The target is a DUF4926 domain-containing protein from Microbacteriaceae, or possibly one domain of it. Its binding site combines a patch of beta strands with loops from near both ends of the chain.

Target sequence: MTTSEHRWSPPSHPDPPDDQPLGVDAPAASTPVDGYPAVHVRVRFTKTPGEQRCPGFVERDAGDVVYVQLVHTGFVHHIWIPREHVTRRALRPHSGAS

The starting design was an 87-residue minibinder: SRKYDPIFLFQAADGVEEEQIKRIEERLKAAIAGKRVKYSLMLDEEGSLYVFVWGDVTDENADTIYSALREVAKELGLLFNVFLFEQ

In silico complex, binder last:
């Protein structure tokens, strides 16, 4: 029995989608971003025409590029993308939250 | 102690409606009943609903929450996704 940390994950997807986001190469160094700022990411995909505006969160910062987790058509992607393609979003509490 | 690992996201073309949010919250409350788990509901400008959970988010609790939220998203015809973060 391993004694590693307990880390939940959702059920695995059977296959990755053919439609993939077009990011940039990973930088040599980066720092984690505390609090995972909510963003929208402007990004192109290999199969979906036009620039897509996807909800996501920033995970790492390398100055001119950031590492984001984003959602497109039911799939989560992780990419490096230029900072100018990322727009910070304010999330507002919904009444009734505990 | 555990940190916030999953963030659940519900989306609809015209945003998630108030009636739908109430049903999601009811199902979430049922899934965490008797557990040391807290939650926050947050909305963005487009009406997408983000569900943050924290506290005693064990593998079992996370699986229960995921299953409940997945099912209610299916019932309501909403897109459902989960963000996971390194901790």
């Amino acid at each position: 029995m391993t004694t590693s940390e307990h880390r939940w994950s959702p059920p695995s997807h059977p296959d990755p989608p053919d439609d993939q986001p077009l990011g940039v190469d990973a930088p040599a160094a980066s720092t984690p971003v505390d609090g995972y700022p909510a963003v929208h990411v402007r990004v192109r995909f290999t199969k979906t025409p036009g620039e897509q505006r996807c909800p996501g969160f920033v995970e790492r910062d390398a100055g001119d590029v950031v590492y984001v987790q984003l959602v497109h058509t039911g799939f989560v992607h992780h990419i490096w993308i230029p900072r100018e393609h990322v727009t910070r979003r304010a999330l507002r509490p919904h009444s009734g939250a505990s | 102690s555990r940190k916030y690992d999953p963030i659940f996201l519900f989306q609809a073309a015209d945003g998630v409606e108030e009636e739908q949010i109430k049903r999601i919250e009811e199902r979430l409350k049922a899934a965490i009943a008797g557990k040391r788990v807290k939650y926050s509901l947050m909305l963005d400008e487009e009406g997408s609903l983000y569900v943050f959970v924290w506290g005693d988010v064990t593998d079992e609790n996370a699986d229960t929450i995921y299953s409940a939220l997945r099912e209610v998203a299916k019932e309501l015809g909403l897109l459902f996704n989960v963000f996971l973060f390194e901790q």

All structures and outcomes here were computed, not measured, with each effect judged by comparing predicted interfaces. Every round altered the best binder so far, called the reference.

The first round combined D59S, D63T and Q87L. In the binder's second helix, Asp59 had leaned on target His6 and Trp8 and hydrogen-bonded to the nearby backbone, while Asp63 grazed Trp8. Terminal Gln87 brushed target Tyr36. With these substitutions, predicted binding improved, and all three were kept. Ser59 still touched target Trp8, Thr63 hydrogen-bonded to it, and binder Tyr4 joined them, while Leu87 stayed peripheral. Neutral neighbors may suit the tryptophan better than carboxylates, though no substitution could be credited alone.

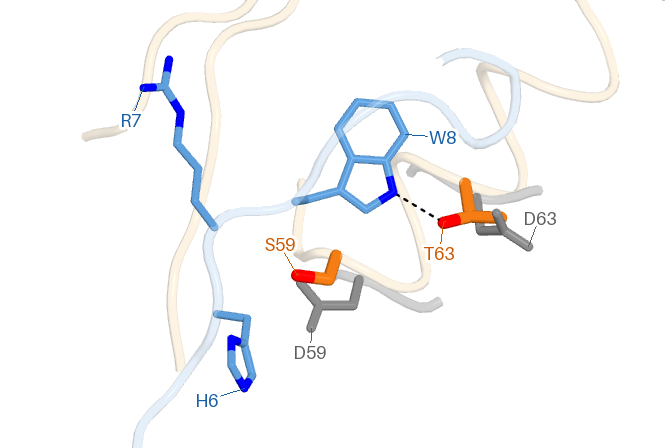
D59S and D63T beside target His6, Arg7 and Trp8, with old side chains gray, new ones orange and target residues blue. Only one of the repeated predictions is pictured each time, with dashes for its possible hydrogen bonds; the text goes by what most predictions agree on, which may be fewer bonds.

Next, R2Y replaced a loop arginine that formed a salt bridge and hydrogen bonds with target Glu5. The variant was predicted to associate less readily than the reference. Tyr2 found no lasting contact, probably because a neutral ring cannot replace arginine's charge pairing.

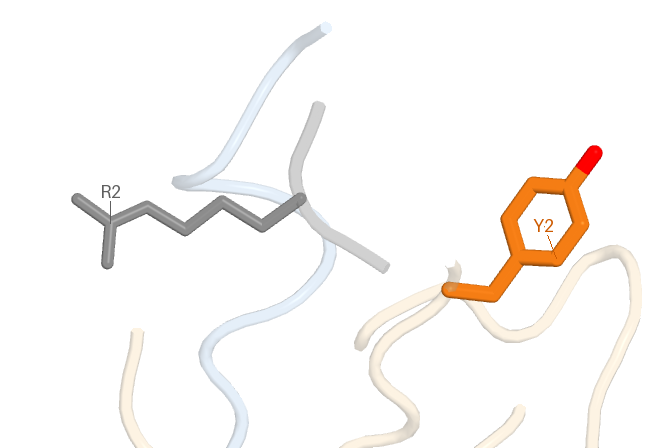
R2Y, with the old binder laid onto the new pose and no target residue close enough to draw.

Round three brought E45K, E46R and R70L. In a binder loop, Glu45 had skimmed target Ala90 and Glu46 had formed a salt bridge with target Arg53. Helical Arg70 only grazed target Ser12. The modelled grip loosened sharply, and the binder could no longer be placed with confidence. Turning two acids into bases beside the target's arginines plausibly caused repulsion.

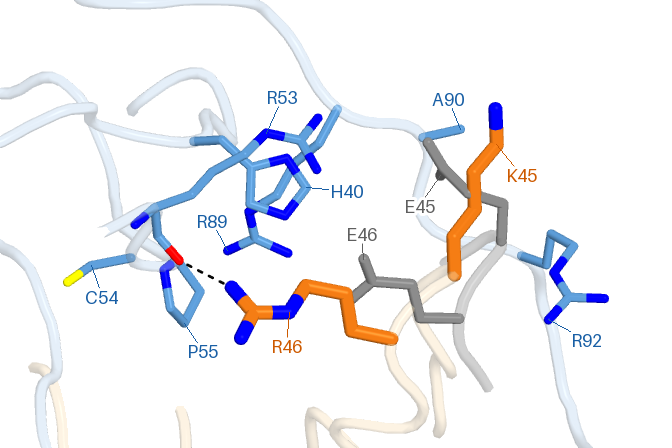
E46R and E45K near target Arg53, Arg89, Ala90 and Arg92.

E25D, E46T and R70K changed the same Arg53 partner, along with two helical residues that brushed target Gly96 and Ser12. The predicted consequence for complex formation was a loss. Thr46 just reached target His40, and neither Asp25 nor Lys70 held a contact. The missing salt bridge was the likeliest cause.

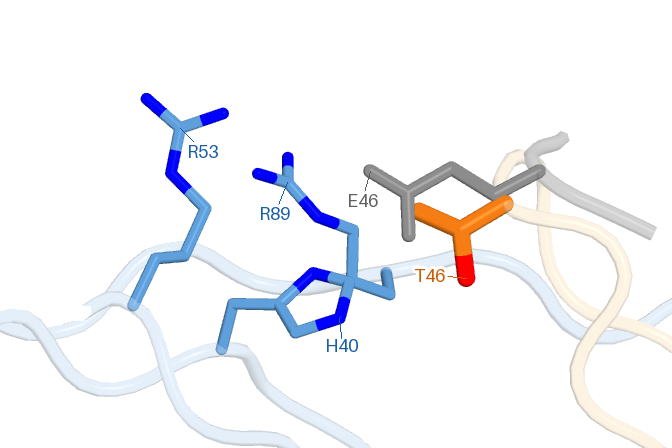
E46T with target His40, Arg53 and Arg89.

N81G removed a side chain from the binder's fourth strand, where Asn81 rested on target Val71 and hydrogen-bonded to the backbone of Gly74. Once glycine was present, the computed hold loosened. Gly81 scarcely met target Gly74. It had no side chain to offer a hydrogen bond, and it may also have made the strand more flexible.

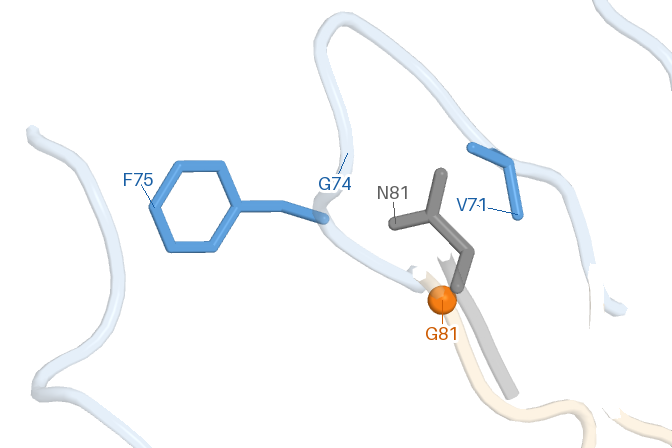
N81G beside target Val71, Gly74 and Phe75.

Round six tried M42V, L43Q and E46W. On the binder's second strand, Met42 had covered target Leu91, Arg92 and Pro93, while Leu43 paired backbones with Arg92 and lay against His94. Glu46 again supplied the salt bridge. With this trio, predicted binding weakened greatly, and the pose shifted. Val42 reached only target Leu91, Gln43 lost its contacts, and Trp46 lay against target His40 and Arg53 without a complementary charge. Strand pairing and charge pairing had gone together, so either could have been responsible.

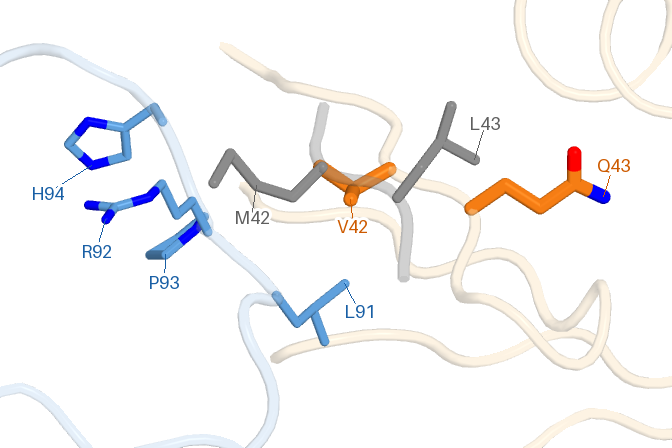
M42V and L43Q along target Leu91, Arg92, Pro93 and His94.

V82L lengthened a fourth-strand side chain that sat against target Pro10. This variant was expected to associate far more readily, and it became the reference. Leu82 touched target Trp8 as well as Pro10. One extra carbon apparently gave it the reach to fill nonpolar space beside the tryptophan ring.

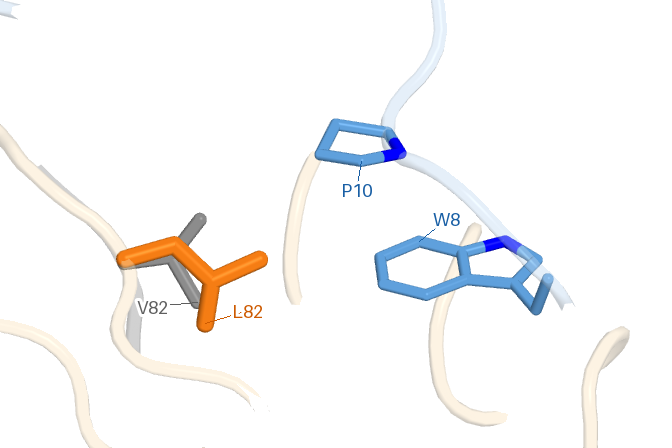
V82L against target Trp8 and Pro10.

K38Y, E45D and F83L followed. Binder Lys38 had no steady partner and Glu45 brushed target Arg89, whereas Phe83 spread across target Gly56, Phe57, Gln69, Leu70 and Val71. The predicted grip slackened. Tyr38 and Asp45 made little or no contact, and Leu83 picked up target Val76 but gave up Gly56 and Leu70. A flat ring probably covers this stretch of sheet better than a branched chain.

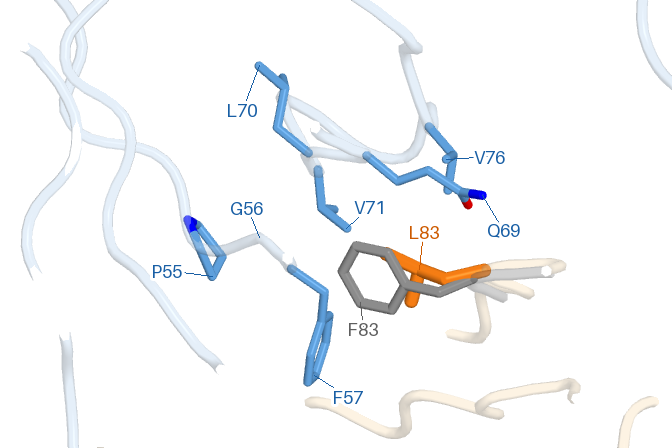
F83L over target Gly56, Phe57, Gln69, Leu70, Val71 and Val76.

Round nine combined Y4K, L43Q and L84A. Binder Tyr4 and Leu84 both packed against target Trp8, with Tyr4 also bonding to its backbone, and Leu43 lay on target His94. For complex formation, the prediction was a large loss. Lys4 moved to target Tyr36. Gln43 and Ala84 kept their backbone hydrogen bonds but lost their packing, which suggested that backbone pairing needs nonpolar side chains to support it.

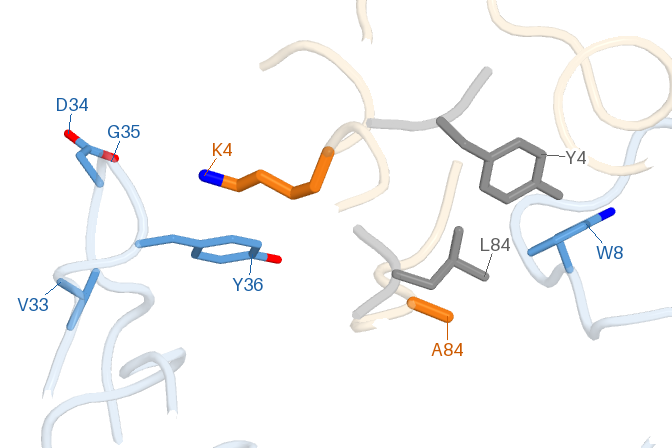
Y4K and L84A near target Trp8 and Tyr36, with the old binder laid onto the new pose.

Then came I7K, Q11E and F83L. On the binder's first strand, Ile7 had packed against target Tyr36 and Phe57, and Gln11 had grazed target Pro55. Phe83 covered the sheet alongside. With these in place, the modelled hold became much looser. Lys7 left target Phe57, Leu83 kept only Phe57 and Gln69, and Glu11 remained marginal. Thinner hydrophobic cover over the sheet was a reasonable explanation.

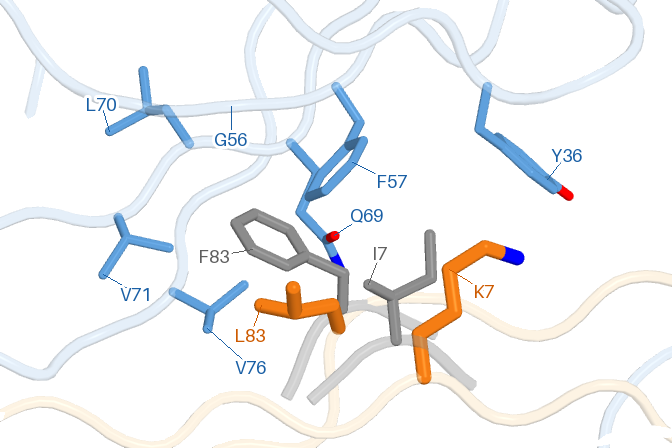
F83L and I7K around target Tyr36, Phe57, Gln69 and Val71.

E86N altered the end of the fourth strand, where Glu86 formed a salt bridge with target Arg7. With this single substitution, predicted binding weakened substantially. Asn86 still touched and hydrogen-bonded to that arginine, but binder Arg2 lost contacts nearby. A shorter, neutral amide seemed a poor stand-in for the charged group.

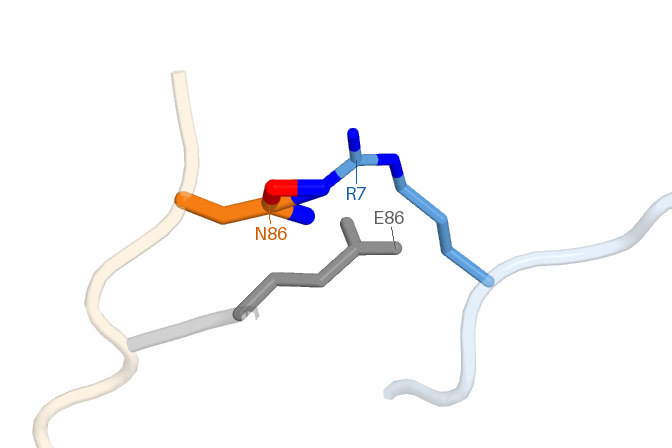
E86N next to target Arg7.

Round twelve made S59D, R70K and L84E. Ser59 and Leu84 had both touched target Trp8, while Arg70 skimmed target Ser12. The variant was predicted to associate much less readily. Asp59 hydrogen-bonded to target His6 and Lys70 held nothing. Glu84 gained a salt bridge with target Arg7 but left Trp8. As with alanine there, losing the leucine's packing may have been costly, and the new charge pair did not rescue the design.

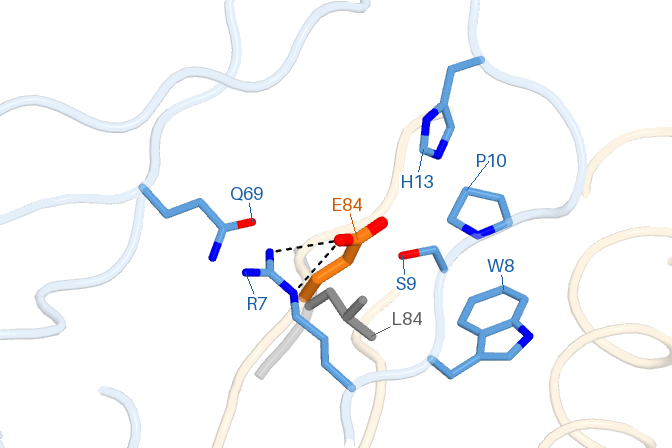
L84E among target Arg7, Trp8, Pro10 and Gln69.

I7A, E46D and S59D changed the binder's contacts with target Tyr36 and Phe57, Arg53, and Trp8, respectively. The computed grip loosened markedly. Asp59 stayed on target Trp8, but neither Ala7 nor Asp46 kept a steady partner. Both were probably too short: aspartate retained glutamate's charge yet made no salt bridge.

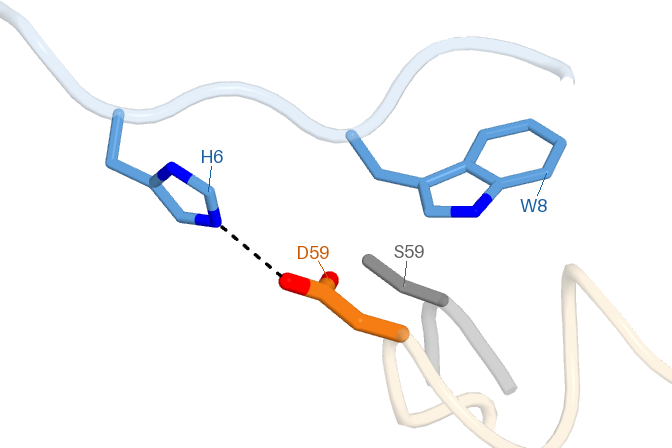
S59D beside target His6 and Trp8.

E46Q, on its own, swapped the acid facing target Arg53 for an amide of nearly the same size. The expected effect on complex formation was a heavy loss. Gln46 only brushed target His40 and Arg89. This was the cleanest sign that the charge mattered, and it agreed with every earlier replacement of Glu46.

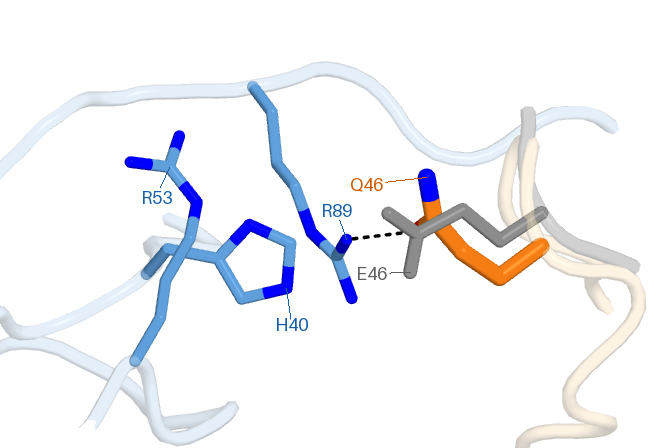
E46Q near target His40, Arg53 and Arg89.

N81S shortened the asparagine, which in the current reference packed on target Val71 and Gly74. With serine present, the predicted hold tightened, and the substitution was kept. Ser81 hydrogen-bonded to the backbone of target Gly74, and binder Phe83 extended its contacts to target Val76. A small hydroxyl may let the strand settle closer while supplying the bond that glycine could not.

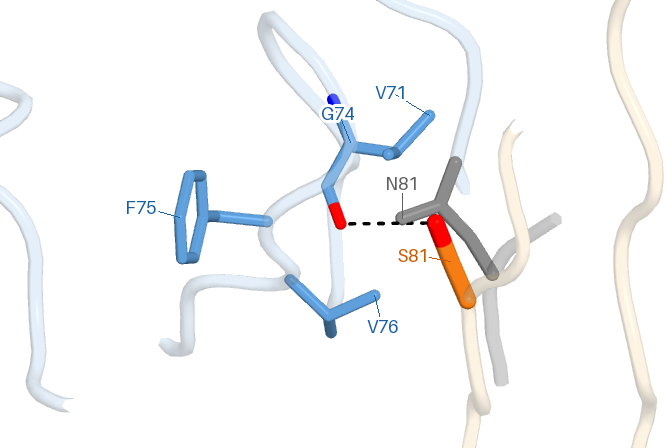
N81S beside target Val71, Gly74, Phe75 and Val76.

A62F enlarged a second-helix alanine tucked against target Trp8. With phenylalanine there, predicted binding weakened. Phe62 touched target Trp8 and Pro11, but binder Tyr66 lost its packing on Trp8, Tyr4 lost its hydrogen bond, and the distant Glu46 salt bridge disappeared. The ring probably crowded an already well-filled space.

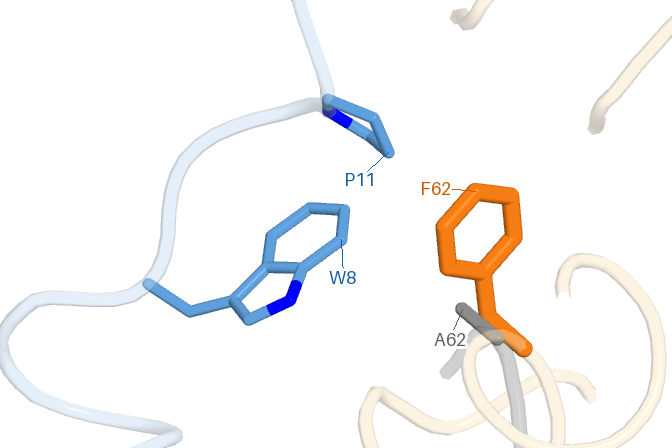
A62F against target Trp8 and Pro11.

The best design overall came from round fifteen and carried D59S, D63T, N81S, V82L and Q87L. It was predicted to bind far better than the start, with a confidently modelled interface.

Final sequence: SRKYDPIFLFQAADGVEEEQIKRIEERLKAAIAGKRVKYSLMLDEEGSLYVFVWGDVTSENATTIYSALREVAKELGLLFSLFLFEL

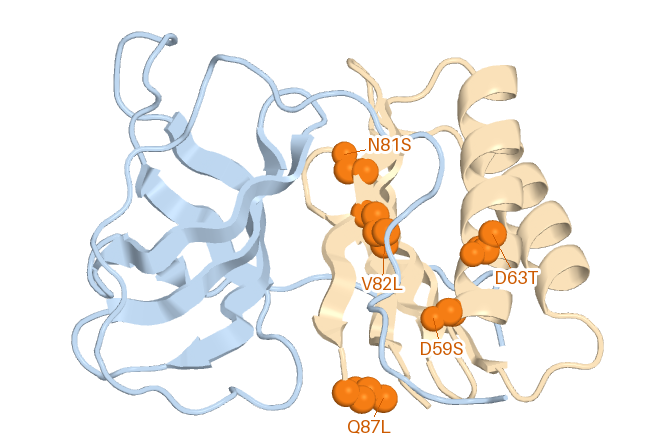
The whole final complex, with the target pale blue, the binder pale orange and side chains that differ from the start as orange spheres.

For this target, the predictions favor a binder that wraps Trp8 snugly. The binder's Tyr4, Leu82 and Leu84 provided the bulk, with small, neutral residues at positions 59, 62 and 63. Leucine at 82 had the clearest support, while a large ring at 62 appeared to be too much. The target's sheet around Phe57 and Val71 seemed to want hydrophobic cover from binder Ile7 and Phe83, with a small hydrogen-bond donor at 81. The best design also kept Met42 and Leu43 along the target's Leu91 to His94 stretch.

Around the edges, the predictions favor glutamates at binder positions 46 and 86, facing target Arg53 and Arg7, and an arginine at 2. They argue against neutralizing or shortening those acids, putting positive charges in the loop at 45 and 46, using glycine at 81, or trading the nonpolar packing residues for shorter or polar ones.